Scientist: A phenylalanine on the target, glutathione transferase from Chenopodium quinoa, touches every helix of a 63-residue minibinder.

The target sequence is: MANIVVWMEVKAHRFDPIATKLIHELLFTDFFGKEIDNAFVEENEAQLAKVLDVYKARLAMSKYLACKYFTLADLDHMPALQYLMRTKVKQLIDERPHVSAWCKDGLTRLAWEKVWALQEKRLKWLN

The starting binder is: SIDDIVEKVAKILKEARENGEDPKEVKKKVQEITKDADYDTKDQIISKLVQLLFQEDYDEISS

Folding the sequences together gives this model.
């Protein structure tokens, strides 16, 4: 219970700001006819890698972030991860096996797939 | 205003989703609406749009 709140706070304050900047720059900038700022991307990729190293350490000891079972603390990451896995940032996740397994587990869950089915056409427009 | 443009773009994307419109045509519509926006204004539009899309995803999770 307390661990769920802690990991939702980590998501909101550490993960989300970086993820949002990367999604903005890697998926949306070109869609609006604007050039990608590669230096900005590289800086935020380095910051995300540090956050993912914290996740890697936790997920080496637990299948899910907050508990031994899937919780809202894991599900809250899936919107951003669905977008990020469509970019070169996928590499940062895939090179961390426990993080990669956790990400794929969450993205294939029925609860997330229902939400994503409502939003799926969004990515066609960005590609 | 920036908020007006964000609302128009969000509406275009919602309608394109519902009607199954060609992604290339949707991109043209969005770029036409935003063609006179400078770099910083486009950046603000994108930021607000990303926030809106995430809010929609989180609202679905909560329901």
């Amino acid at each position: 219970m307390a661990n769920i709140v802690v990991w939702m706070e980590v998501k909101a304050h550490r993960f989300d700001p970086i993820a949002t900047k990367l999604i903005h720059e890697l998926l949306f900038t070109d869609f609006f006819g604007k050039e990608i700022d590669n230096a900005f991307v590289e800086e935020n990729e380095a910051q995300l890698a540090k956050v993912l190293d914290v996740y890697k350490a936790r997920l080496a000891m637990s299948k899910y972030l907050a508990c031994k079972y899937f919780t809202l603390a894991d599900l809250d990451h899936m919107p951003a991860l669905q977008y990020l896995m469509r970019t070169k940032v996928k590499q940062l996740i895939d090179e961390r096996p426990h993080v990669s397994a956790w990400c794929k587990d969450g993205l294939t869950r029925l609860a997330w797939e229902k939400v994503w089915a409502l939003q799926e056409k969004r990515l066609k427009w960005l590609n | 205003s920036i908020d007006d443009i964000v609302e128009k773009v969000a509406k275009i994307l919602k309608e394109a989703r519902e009607n199954g419109e060609d992604p290339k045509e949707v991109k043209k519509k969005v770029q036409e609406i935003t063609k006179d926006a400078d770099y910083d204004t486009k950046d603000q539009i994108i930021s607000k749009l990303v926030q809106l899309l995430f809010q929609e995803d989180y609202d679905e999770i909560s329901s």

Colleague: That is target F32, in a hydrophobic patch with F28 and F31. All structures and outcomes here are computed predictions, untested by experiment. Each candidate is compared with the parent sequence, the best design so far.

Scientist: Does the binder edit T34L retain, exceed, or fall short of the starting binding?

Colleague: It is predicted to fall short. T34, on helix 2, rests against target F32, and with leucine no reliable complex emerges. The larger side chain may not fit there.

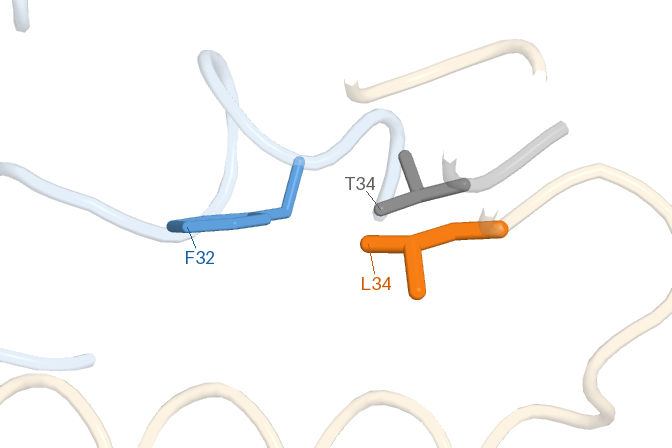
T34L beside target F32, with the old side chain gray, the new one orange and the target blue. These views use one predicted model apiece and draw its polar contacts as dashes; a bond that most other predictions lack is treated as absent in the text.

Scientist: Is L13V bad news for binding?

Colleague: Yes, by prediction. L13, on helix 1, touches target F31, and this candidate cannot be placed with confidence. Valine may be too short, or less suited to a helix.

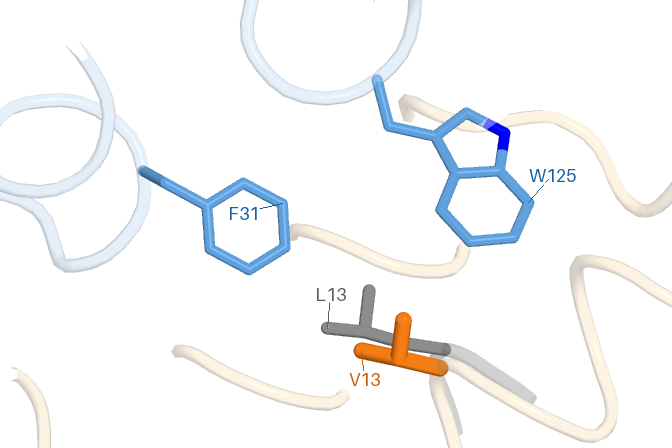
L13V with target F31 and W125.

Scientist: With P23V and V30I, is the complex more or less stable?

Colleague: More stable, as modelled, so both helix 2 edits are kept. Position 23 trades target W125 for F31, while I30 still meets target F31 and F32. Fuller packing there may outweigh lost contacts, including binder Q31's hydrogen bond to the F31 backbone. Neither edit can be credited alone.

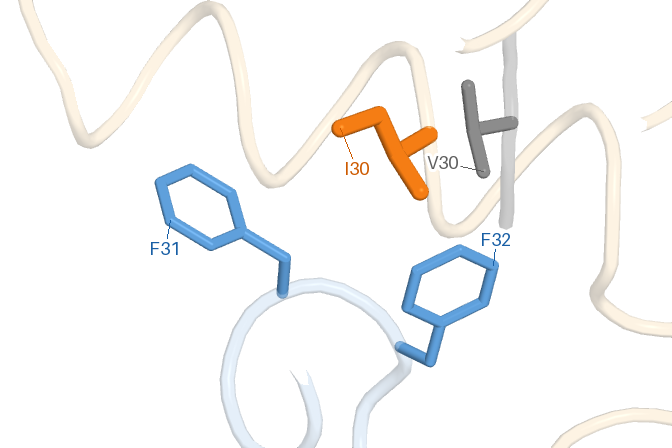
V30I with target F31 and F32.

Scientist: Up, down, or flat: binding after K42S?

Colleague: Far down, in the prediction. K42, on helix 3, hydrogen-bonds to the backbone of target F32 and lies against target K34. Serine probably cannot reach that far, and no dependable pose remains.

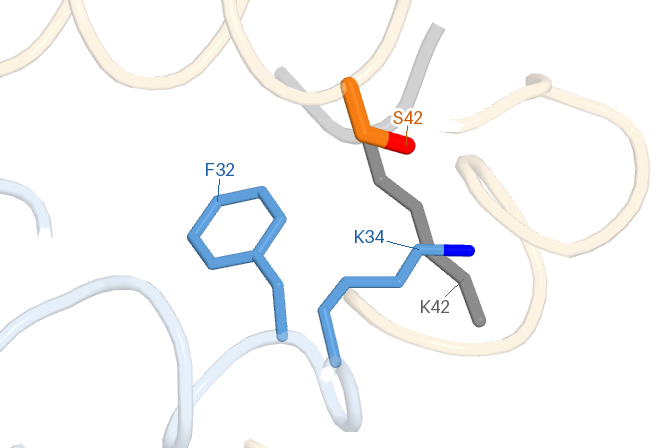
K42S with target F32 and K34.

Scientist: Say V6A goes in. Gain, loss, or no real change?

Colleague: A predicted gain, and it carries forward. Neither residue at this helix 1 position steadily touches the target. Binder K42 gains packing against target F32, so the effect may be indirect.

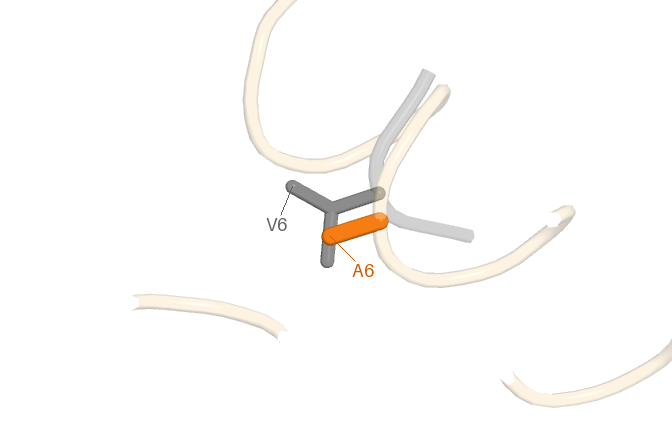
V6A, with no target residue close enough to draw.

Scientist: Does L49F retain, exceed, or fall short of the parent sequence's binding?

Colleague: It falls short in the model. L49, on helix 3, contacts target F28 and F32. Phenylalanine keeps only F28, and binder K42 also loses its F32 packing, which suggests the ring fits poorly.

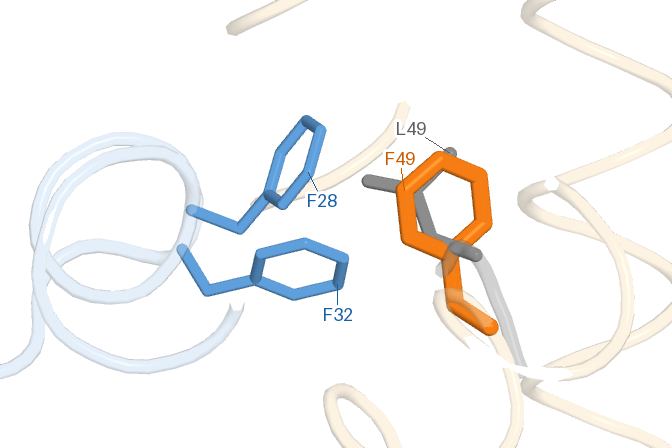
L49F with target F28 and F32.

Scientist: Are E18K and D43S together bad news?

Colleague: Yes, very bad for predicted binding, with no credible pose. E18, on helix 1, has no lasting target contact. D43, on helix 3, hydrogen-bonds to target H24 and forms a salt bridge with target K34. Losing that carboxylate is the likelier cause, though the edits are not separated.

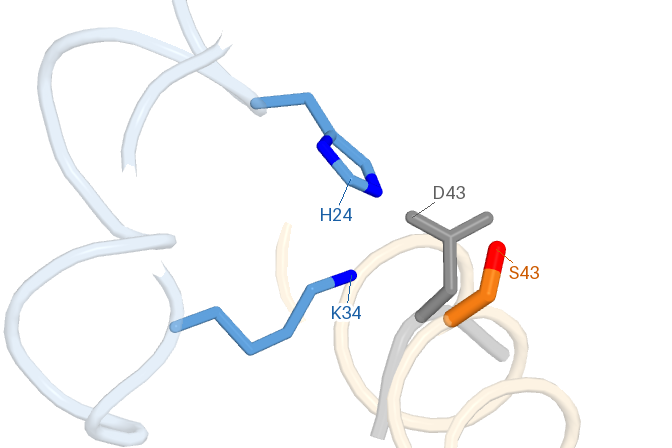
D43S laid onto the earlier design's pose, with target H24 and K34.

Scientist: Would E7I with E60L make the complex more or less stable?

Colleague: More stable by prediction, and both join the parent sequence. Position 7, on helix 1, stays off the target. Position 60, on helix 3, shifts from target A117 to V115 and L118. Leucine plausibly suits those nonpolar neighbours, but either edit could contribute.

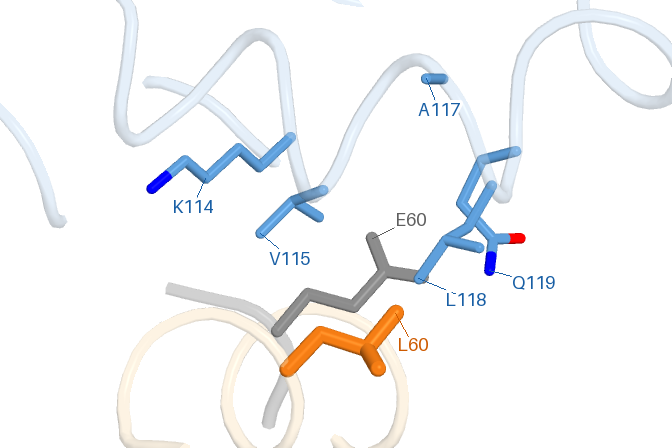
E60L with target V115, A117 and L118.

Scientist: Up, down, or flat after Y58M?

Colleague: Modelled binding is down. Y58, on helix 3, hydrogen-bonds to target K11 and the backbone of target D76. Methionine preserves the packing against target D76 and P79 but loses those bonds, which probably explains the drop.

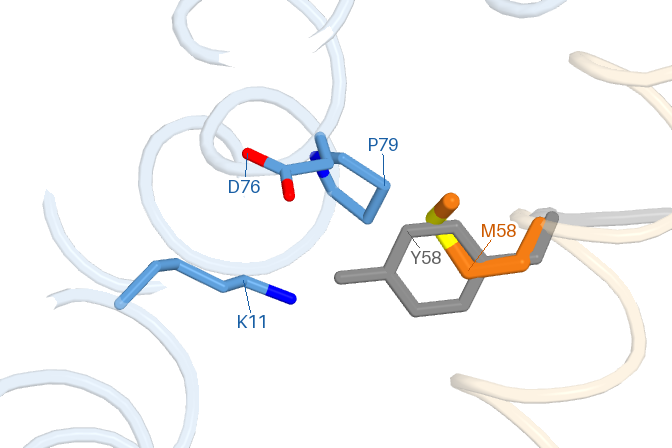
Y58M with target K11, D76 and P79.

Scientist: Say L49F goes into this newer parent sequence. Gain, loss, or no real change?

Colleague: A predicted loss again. Position 49 and binder K42 both lose packing against target F32, and now binder I46 also loses target F28. The ring seems to disturb its neighbours.

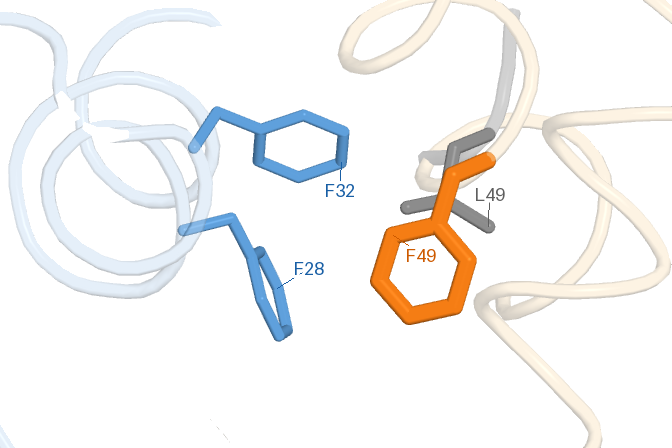
L49F with target F28 and F32.

Scientist: Does Y39F retain, exceed, or fall short of the parent sequence's binding?

Colleague: It is expected to fall short. Either ring at this helix 3 position leans on target K34, so the contacts do not explain why removing the hydroxyl hurts.

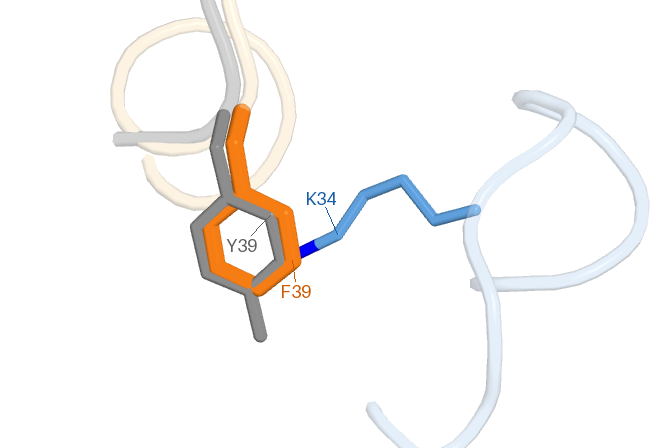
Y39F with target K34.

Scientist: Is L60F bad news?

Colleague: Neither good nor bad, as predicted, so L60 stays. Contact moves from target V115 and L118 to K114 and A117, apparently an even trade.

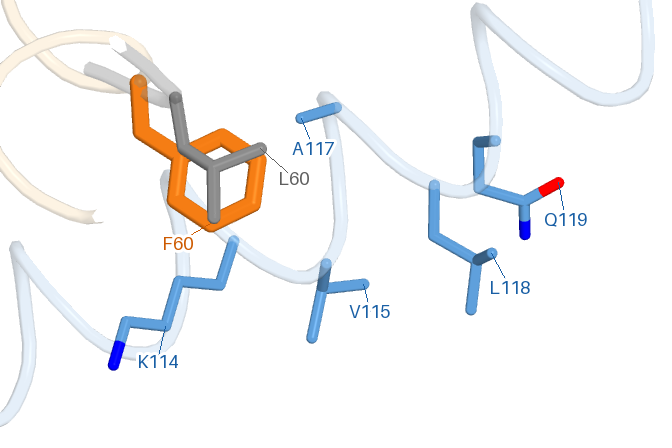
L60F with target K114, V115, A117 and L118.

Scientist: With L49D and L53F, is the complex more or less stable?

Colleague: Less stable, as computed. Both helix 3 positions still touch target F28, but 49 loses target F32 and 53 loses target Y83. A charge among aromatic rings is probably costly, though the blame cannot be divided.

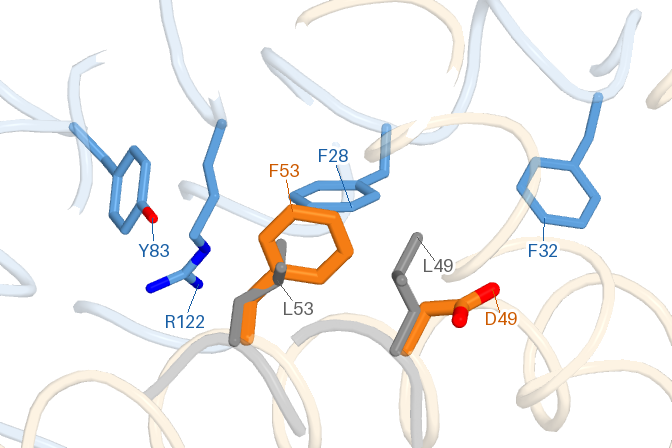
L49D and L53F with target F28, F32 and Y83.

Scientist: Up, down, or flat after Y39S with L60M?

Colleague: Predicted binding is up, and both are kept. S39 hydrogen-bonds to target K34, where tyrosine only packed. M60 exchanges target V115 and L118 for E113, K114 and A117. At target H24, binder D43 gains packing while binder S47 loses a hydrogen bond. The new polar contact, methionine's flexibility, or both may help.

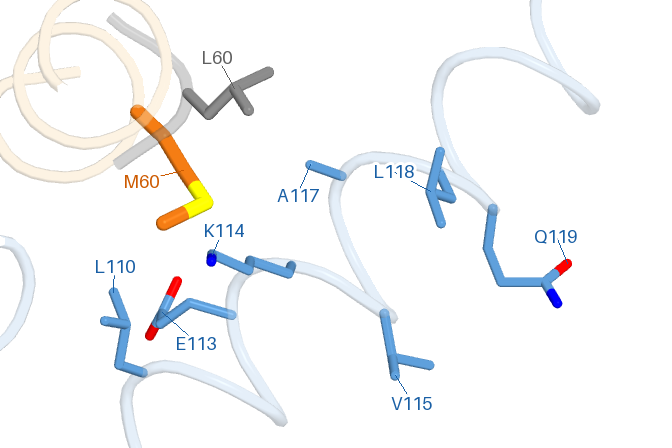
L60M with target E113, K114, V115, A117 and L118.

Scientist: Say D40A and Y58M go in. Gain, loss, or no real change?

Colleague: A loss, in the model. Position 40, on helix 3, has no steady target contact either way. M58 again lacks the hydrogen bond to target K11, and several hydrophobic contacts elsewhere rearrange. Its earlier result makes Y58M the likelier cause.

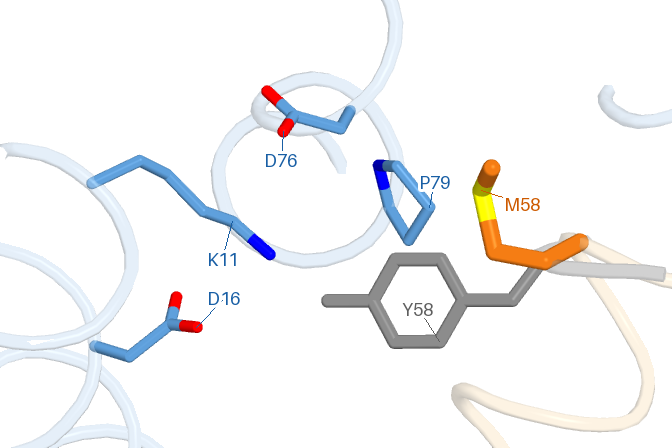
Y58M with target K11, D76 and P79.

Scientist: Does a candidate with K42Q and V50I retain, exceed, or fall short of the parent sequence's binding?

Colleague: It is predicted to fall far short, with no trustworthy placement. In the parent sequence, K42 bonds to the target F32 backbone, and V50, on helix 3, touches target F28. The resemblance to K42S points to the lost lysine, although V50I may contribute.

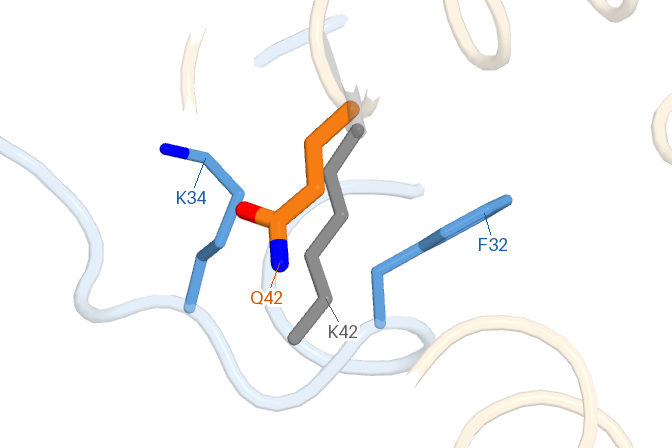
K42Q laid onto the earlier design's pose, with target F32 and K34.

Scientist: Is F54L bad news?

Colleague: No, it is good news for predicted binding, and it is kept. This helix 3 position retains target A80 and Y83 and trades target I23 for P79, while binder V50 picks up target I23 and H24. The smaller side chain may let the helix settle more snugly.

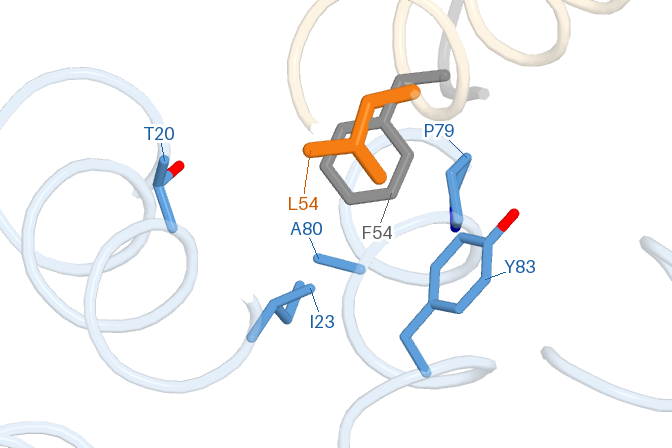
F54L with target I23, P79, A80 and Y83.

Scientist: Which design is best overall?

Colleague: The one carrying V6A, E7I, P23V, V30I, Y39S, F54L and E60M. It is predicted to bind far better than the start, with a confidently modelled interface.

Its sequence is: SIDDIAIKVAKILKEARENGEDVKEVKKKIQEITKDADSDTKDQIISKLVQLLLQEDYDMISS

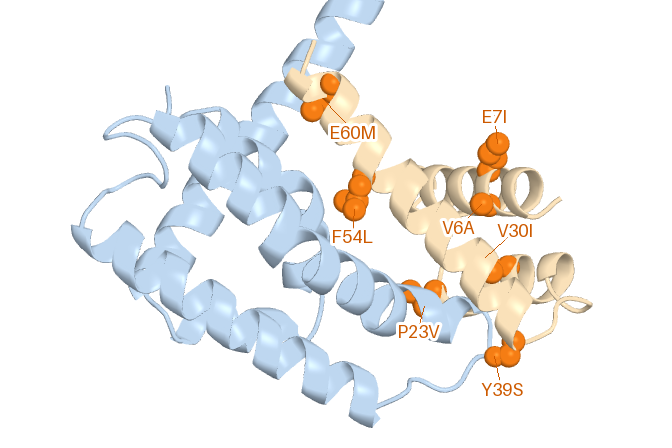
The final complex, with the target pale blue, the binder pale orange and side chains that differ from the start as orange spheres.

Scientist: What does this target want from a binder?

Colleague: The predictions favor aliphatic side chains over target F28, F31 and F32, supplied by binder L13, V23, I30, I46 and L49, with L54 against target P79, A80 and Y83. They also favor specific polar partners: binder K42 for the target F32 backbone, D43 for target H24 and K34, and Y58 for target K11. Serine at 39 and methionine at 60 are favored as a pair, though 60 accommodates several nonpolar residues.

They argue against replacing K42, D43 or Y58, shortening L13 to valine, or putting leucine at 34, phenylalanine at 39, or a ring or probably a charge at 49.